Interviewer: A lone phenylalanine in a loop stands out at this site, which is otherwise built mostly from strands. The target is large ribosomal subunit protein uL14 from Petrotoga mobilis.

Its sequence is: MVQLESKIRVADNSGAKVLRVIKVLGGFHKSKGTVGDTVVCSVREAIPHTDLKKGQVVQAVIVRTKKEIRRKDGTYIRFDDNAAVLIDKNKLPLGTRVFGPVAREVREKGYAKIASLAKEVW

The starting design, a 74-residue minibinder, is: SSEEEQIRKKIERIRELMEEIEENMEFRRKKLAKLEAAGPSEENEEKIENLRFMLEILEEVFADWEEELAELEQ

Here is the predicted structure of the unmutated complex.
Amino acid sequence: MVQLESKIRVADNSGAKVLRVIKVLGGFHKSKGTVGDTVVCSVREAIPHTDLKKGQVVQAVIVRTKKEIRRKDGTYIRFDDNAAVLIDKNKLPLGTRVFGPVAREVREKGYAKIASLAKEVW
Amino acid sequence: SSEEEQIRKKIERIRELMEEIEENMEFRRKKLAKLEAAGPSEENEEKIENLRFMLEILEEVFADWEEELAELEQ
Repeated sequence: MVQLESKIRVADNSGAKVLRVIKVLGGFHKSKGTVGDTVVCSVREAIPHTDLKKGQVVQAVIVRTKKEIRRKDGTYIRFDDNAAVLIDKNKLPLGTRVFGPVAREVREKGYAKIASLAKEVW
Repeated sequence: SSEEEQIRKKIERIRELMEEIEENMEFRRKKLAKLEAAGPSEENEEKIENLRFMLEILEEVFADWEEELAELEQ
């Protein structure tokens, strides 16, 4: 689960490295997000000399969580980190590469390009 | 009481978040105004569209926090 003020690792080559969650989108009182959910974040760390800077607000999709994800068949899966990929208005990644595995819920929520760029989908 | 203090702290954090969001909106509004004044071009139109899209999201997020704050202050 990812919630307000969570720090999330960026799993792409957009230039951002660490995000801090400002809001989990998808409902008025929504306070926690999981894989496939969209978040609004501030950039907390970025690679020097890139277009993205500390303090800039961005939109991202959660691709991994440390907290277990219960699948409809009753199985559970979890990842080693909390990670997200920066996105644009069309659900496309801002970067060109996605690092590490991506939860299949990301594809199911309409982020097909991000899932296709991932080497593994879990 | 302890519950009243926790609510007061939550209100303070929401106000801090809203201030951060407002600063980001103002930055984008100023940039948008400069691009609109510079006149149309294909490059400027794409930048304008991206700024407007992000401003719309930020305005909705700000309004959501305003409503949450209003509920807590009752």

How do they meet?

Designer: That phenylalanine, target Phe28, lies against the binder's second helix, which also reaches target Lys23 and Lys89. The first helix runs past target Glu5, Ile22 and Val57. Both the structures and the verdicts on whether binding rises, falls or holds are computed, not measured. Each variant is compared with the parent, the best design so far.

Interviewer: What happens with N24K and E71Q?

Designer: The variant ranks worse. In the parent, binder Asn24 on the first helix hydrogen-bonds to the backbone of target Val57, while binder Glu71 only grazes target Phe28 and His29. A long lysine may be unable to keep that bond, but the variant cannot be placed reliably on the target, so the cause is uncertain.

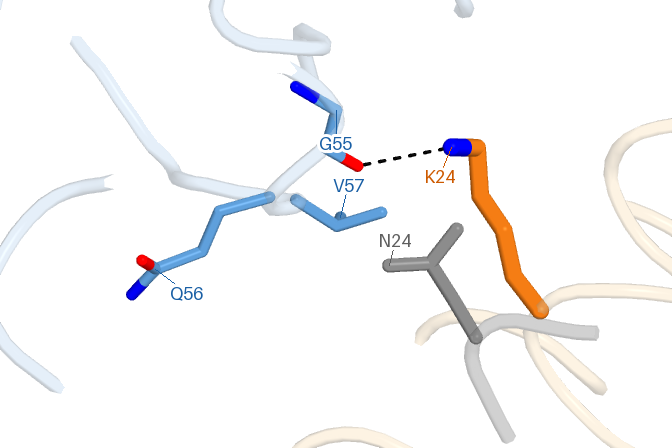
N24K beside target Gly55, Gln56 and Val57, with the old side chain gray, the new one orange and target residues blue. Throughout, dashed lines are the polar contacts of just the one model drawn; the discussion ignores those that don't recur across predictions.

Interviewer: And L17M with W65F?

Designer: This ranks better and becomes the parent. Binder residue 17, on the first helix, shifts from target Leu4 to Ile22. Binder residue 65, on the second, makes the same switch while staying against target Lys23, and binder Glu71 gains a hydrogen bond to target His29. Gathering nonpolar side chains around Ile22 plausibly helps, though neither mutation can be credited alone.

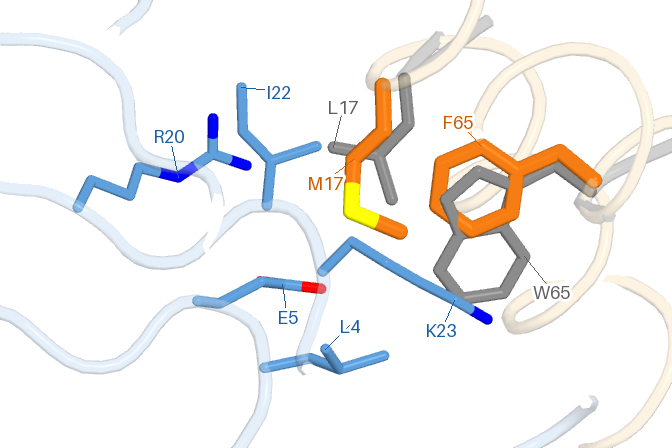
W65F and L17M with target Leu4, Ile22 and Lys23.

Interviewer: What does I57L do?

Designer: It is computed to be favorable and is kept. Binder Ile57, on the second helix, hardly reaches target Val40 and Gln59, whereas leucine rests against both and against target Leu25. The two side chains are the same size, so moving the branch farther from the backbone probably improves the fit to this largely nonpolar patch.

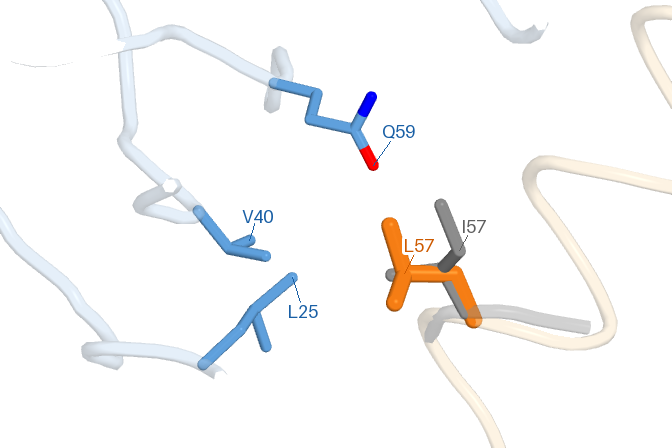
I57L with target Leu25, Val40 and Gln59.

Interviewer: How about F65K?

Designer: The ranking is about the same, so binder Phe65 stays. Lysine preserves the packing against target Ile22 and adds a hydrogen bond to its backbone. Its hydrocarbon stem and polar tip may together make up for the ring.

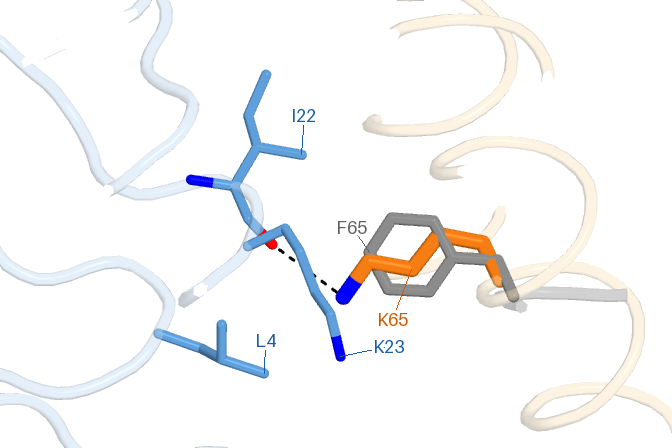
F65K with target Leu4, Ile22 and Lys23.

Interviewer: What about E49A and E71A?

Designer: Together they are neutral and are not kept. Binder residue 49, on the second helix, only brushes target Lys89 either way. Hydrogen bonds disappear between binder Glu71 and target His29, and between binder Asn50 and target Lys89. Such peripheral bonds may be worth little when water can replace them.

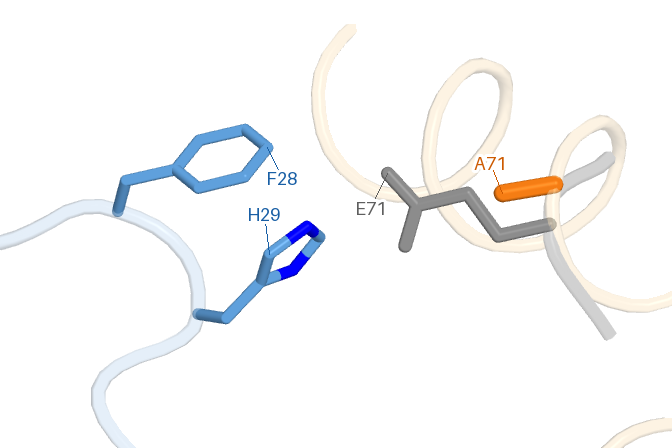
E71A with target Phe28 and His29.

Interviewer: And E20Q, on the first helix?

Designer: It ranks about level with the parent, which stays. Binder Glu20 gives up a salt bridge to target Arg44, and glutamine merely skims target Ile22, Ser42, Gly55 and Val57. That charge pair appears dispensable.

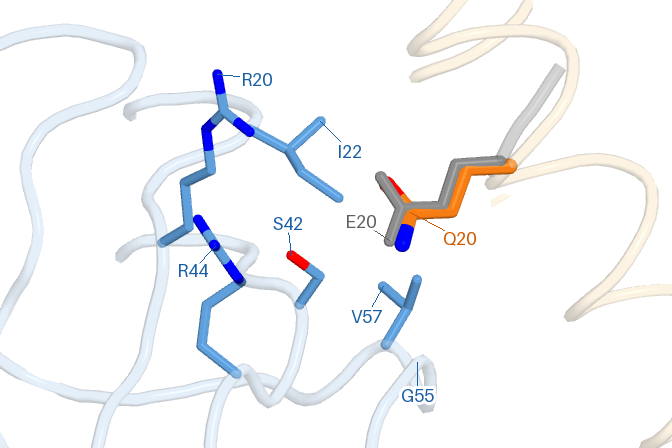
E20Q with target Ile22, Ser42 and Arg44.

Interviewer: What comes of F53L with E68I?

Designer: They rank far lower. On the second helix, binder Phe53 spans target Gln59 and Lys89, but leucine reaches only Lys89. Binder residue 68 moves from target His29 to Phe28. The loss of the broad ring is a plausible cause, although the change at the loop could also contribute.

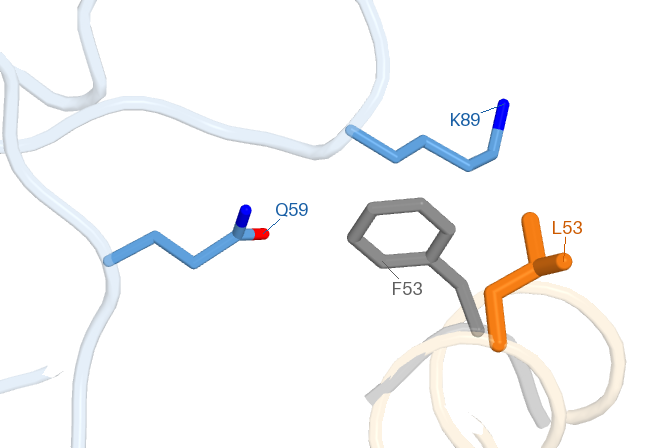
F53L with target Gln59 and Lys89.

Interviewer: How do L57S and D64E fare?

Designer: The pair is computed to be unfavorable. Binder Ser57 hydrogen-bonds to target Gln59 but loses leucine's packing there and against target Leu25 and Val40. Binder residue 64 keeps its salt bridge to target Lys23 and its contact with Phe28. I suspect that a small polar side chain leaves the nonpolar patch poorly covered.

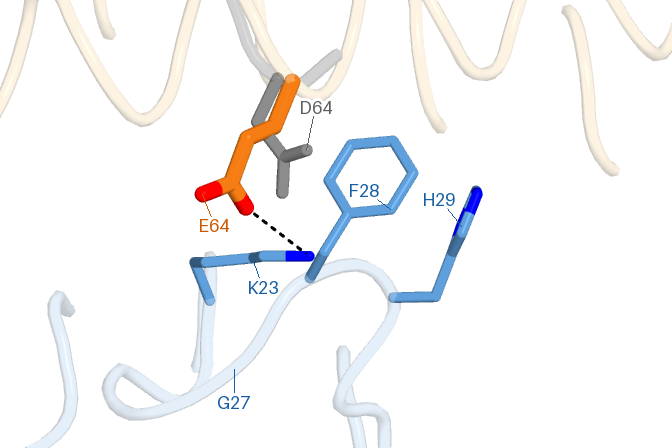
D64E with target Lys23, Phe28 and His29.

Interviewer: What about E49W?

Designer: It ranks far worse. Binder Glu49 scarcely meets target Lys89, while tryptophan lies against it, so the contacts do not explain the drop. Since alanine is tolerated here, a bulky nonpolar group may be the difficulty.

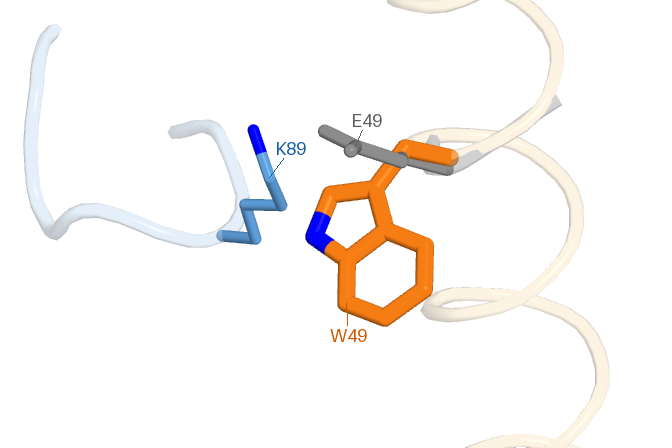
E49W with target Lys89.

Interviewer: And V61A?

Designer: That ranks lower. Binder residue 61, midway along the second helix, still touches target Lys23. However, binder Leu57 loses target Val40, and binder Asn24 loses a hydrogen bond to the backbone of target Gly55. Valine's bulk may help seat the surrounding interface.

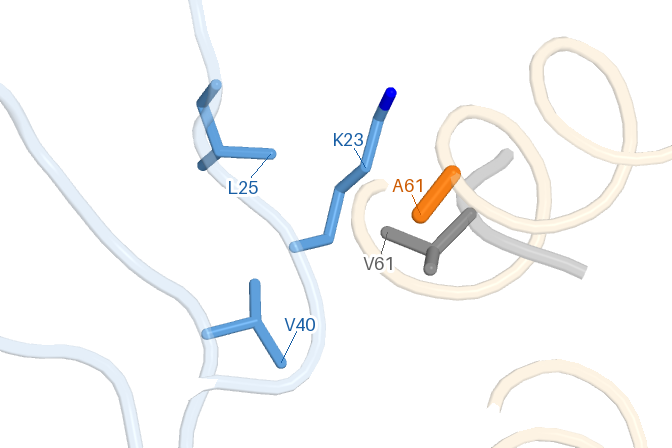
V61A with target Lys23, Leu25 and Val40.

Interviewer: Suppose F53H accompanies V61A?

Designer: The variant ranks worse than the parent. Binder His53 stays against target Lys89 and hydrogen-bonds to Gln59 in place of packing there. Binder Ala61 still meets target Lys23, but binder Asn24 loses its bonds to the backbone of target Gly55 and Val57. V61A is unfavorable alone, so histidine's own effect is unclear.

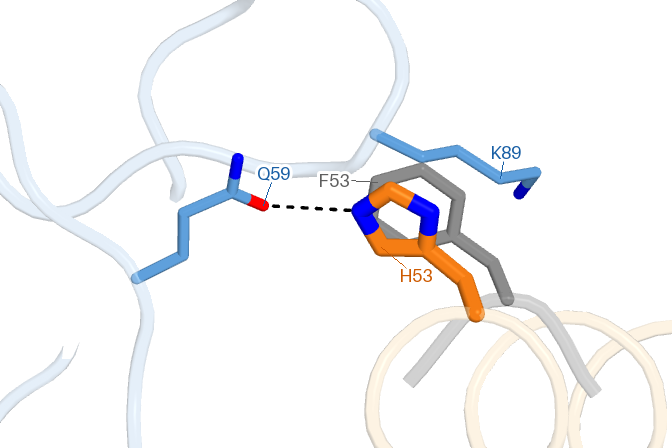
F53H with target Gln59 and Lys89.

Interviewer: What do E49Q and L57M give?

Designer: A lower-ranking design. Binder residue 49 remains marginal at target Lys89. Binder Met57 keeps target Val40 but not Leu25 or Gln59, and binder Phe53 also loses Gln59. This suggests that the patch needs leucine's shape as well as its nonpolar character.

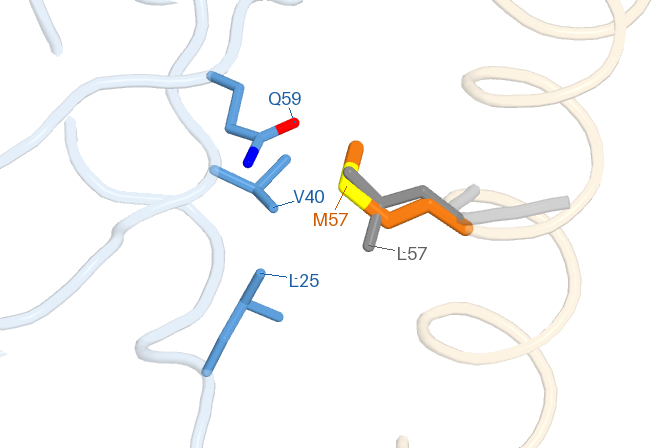
L57M with target Leu25, Val40 and Gln59.

Interviewer: And N50E with L58M, both on the second helix?

Designer: They rank higher and are carried forward. Binder Asn50 hydrogen-bonds to target Lys89; glutamate bonds to that residue's backbone and lies against target Asp88, despite their like charges. Binder Met58 settles onto target Val57, which leucine only grazes, and binder Met54 gains contact with target Val58. Longer reach may help at either mutated position.

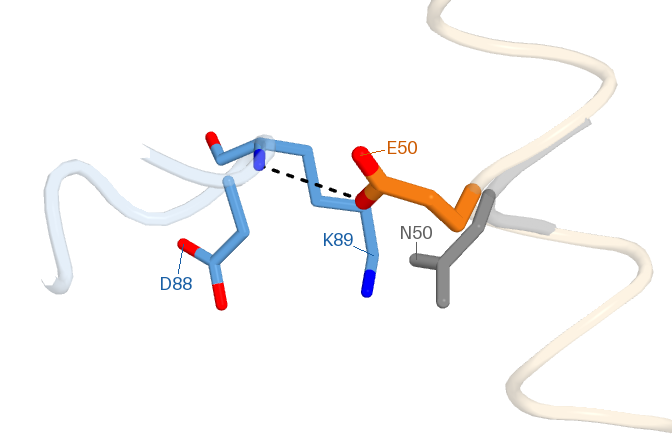
N50E with target Asp88 and Lys89.

Interviewer: How about M54V and E68Y?

Designer: They are computed to be strongly unfavorable. In the parent, binder Met54 rests on target Val58 and binder Glu68 on target His29. Valine is shorter and less suited to a helix, and tyrosine might crowd the loop, but with no dependable model of this complex, those remain guesses.

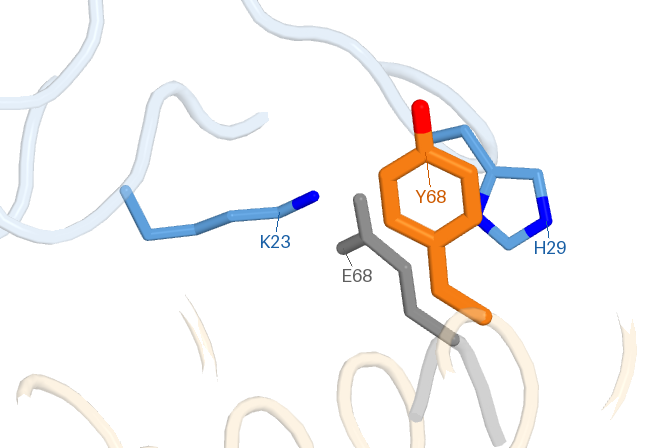
E68Y with target Lys23 and His29.

Interviewer: What happens with E49L and F53M?

Designer: The variant ranks much lower. Both binder positions still touch target Lys89, but Met53 misses target Gln59, and binder Glu50 loses its hold on target Asp88 and Lys89. The missing ring, a larger nonpolar group at 49, or both could be responsible.

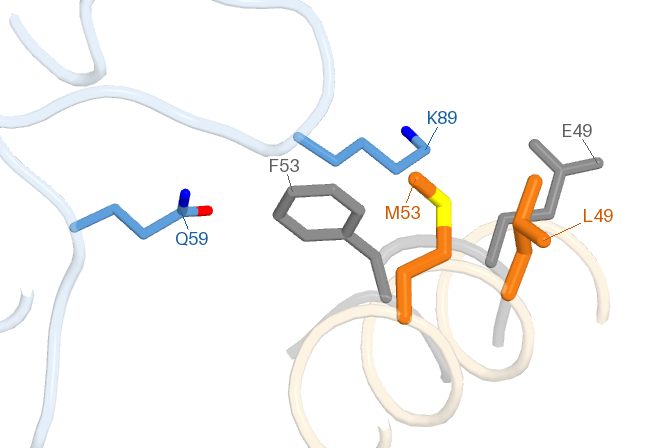
F53M and E49L with target Gln59 and Lys89.

Interviewer: And V61A combined with D64E?

Designer: It ranks worse. Binder Glu64 forms a salt bridge to target Lys23 and touches His29, where aspartate touches Phe28. Binder Ala61 stays on Lys23, but binder Leu57 loses target Gln59. The salt bridge apparently cannot offset the cost already seen for alanine.

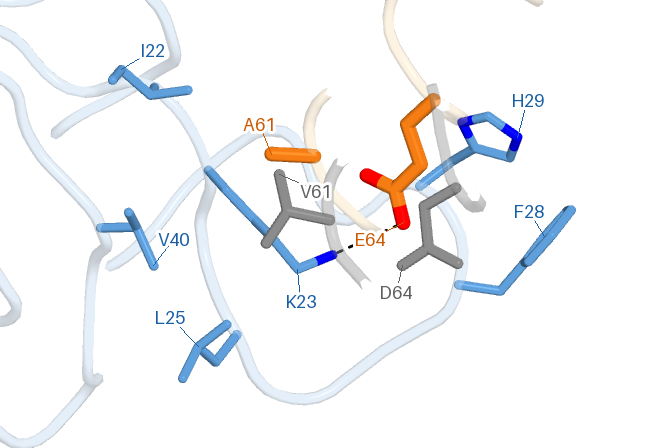
V61A and D64E with target Lys23, Leu25, Phe28 and His29.

Interviewer: What does R13E do?

Designer: It leaves the ranking essentially unchanged, and the parent stays. Binder Arg13, on the first helix, forms a salt bridge with target Glu5; glutamate keeps the packing but puts like charges together. Water may screen the repulsion, or a new salt bridge from binder Glu49 to target Lys89 may compensate.

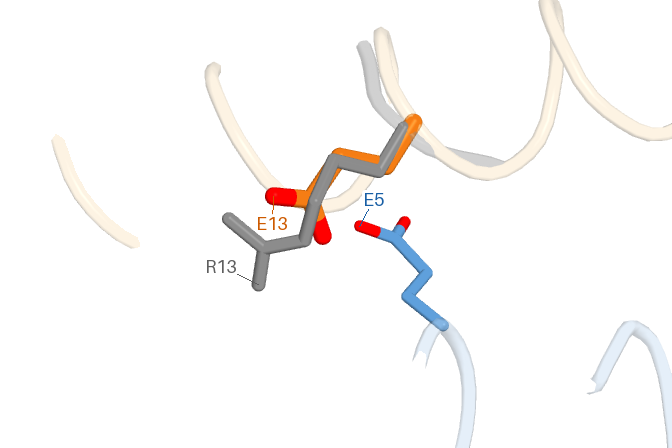
R13E with target Glu5.

Interviewer: What about M17Q with D64P?

Designer: This ranks far worse. In the parent, binder Met17 covers target Ile22 and binder Asp64 meets target Phe28, but the variant's placement is too uncertain to compare. Proline lacks the backbone hydrogen that a helix relies on and may distort the second helix, while glutamine makes a nonpolar contact position polar.

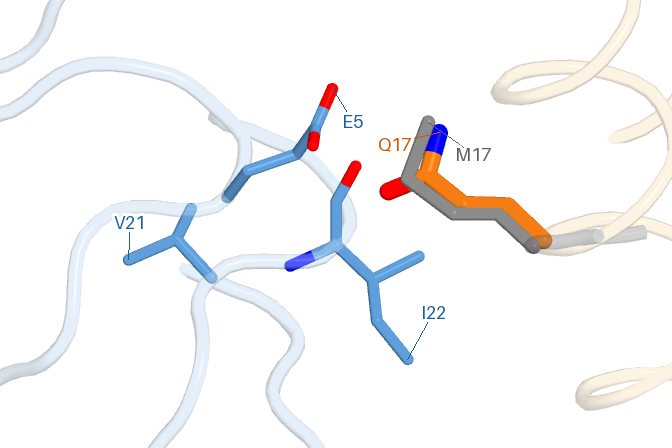
M17Q laid onto the parent's pose, with target Glu5, Val21 and Ile22.

Interviewer: And E20I with F27R, both on the first helix?

Designer: The pair is computed to be favorable and is kept. Binder residue 20 trades a hydrogen bond to target Ser42 for glancing contacts with target Arg20, Ile22, Ser42, Gly55 and Val57. Binder Phe27 has no consistent partner, and arginine just brushes Gly55. These light contacts explain little. The benefit may be indirect, since binder Glu16 gains a salt bridge to target Arg20 and binder Met17 reaches target Glu5.

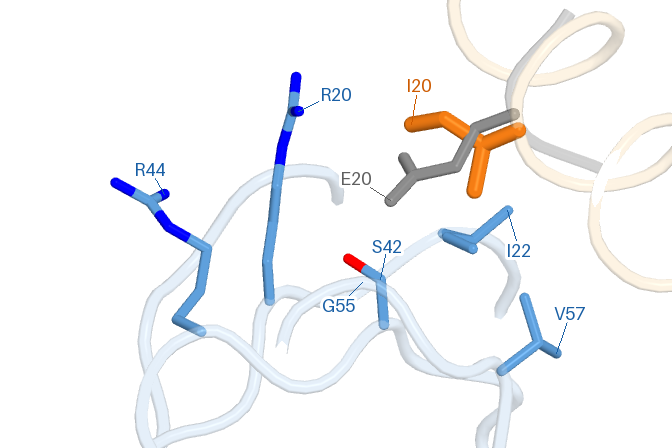
E20I with target Arg20, Ile22, Ser42 and Val57.

Interviewer: Which design is best overall?

Designer: That one, which ranks far better than the start and has a confidently predicted interface. It carries L17M, E20I, F27R, N50E, I57L, L58M and W65F.

Its sequence is: SSEEEQIRKKIERIREMMEIIEENMERRRKKLAKLEAAGPSEENEEKIEELRFMLELMEEVFADFEEELAELEQ

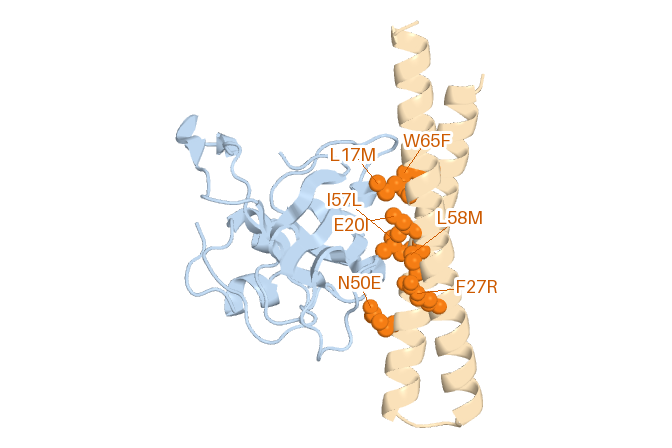
The final complex, with the target pale blue, the binder pale orange and side chains that differ from the start as orange spheres.

Interviewer: What does this target want from a binder?

Designer: The predictions favor well-fitted nonpolar side chains over the target's strands. The clearest cases are binder Leu57 against target Leu25, Val40 and Gln59, and binder Val61 against target Lys23. Binder Met17 and Phe65 cover target Ile22, although lysine also serves at 65, and binder Met54 and Met58 cover target Val58 and Val57.

With less certainty, because the evidence comes from paired mutations, they favor binder Phe53 spanning target Gln59 and Lys89, and binder Asn24 and Glu50 hydrogen-bonding to the target's backbone. The charges at binder positions 13, 20 and 71 appear negotiable.

On the binder, the predictions argue against tryptophan at 49 and alanine at 61, and probably against serine or methionine at 57, losing the ring at 53, or placing proline within the second helix.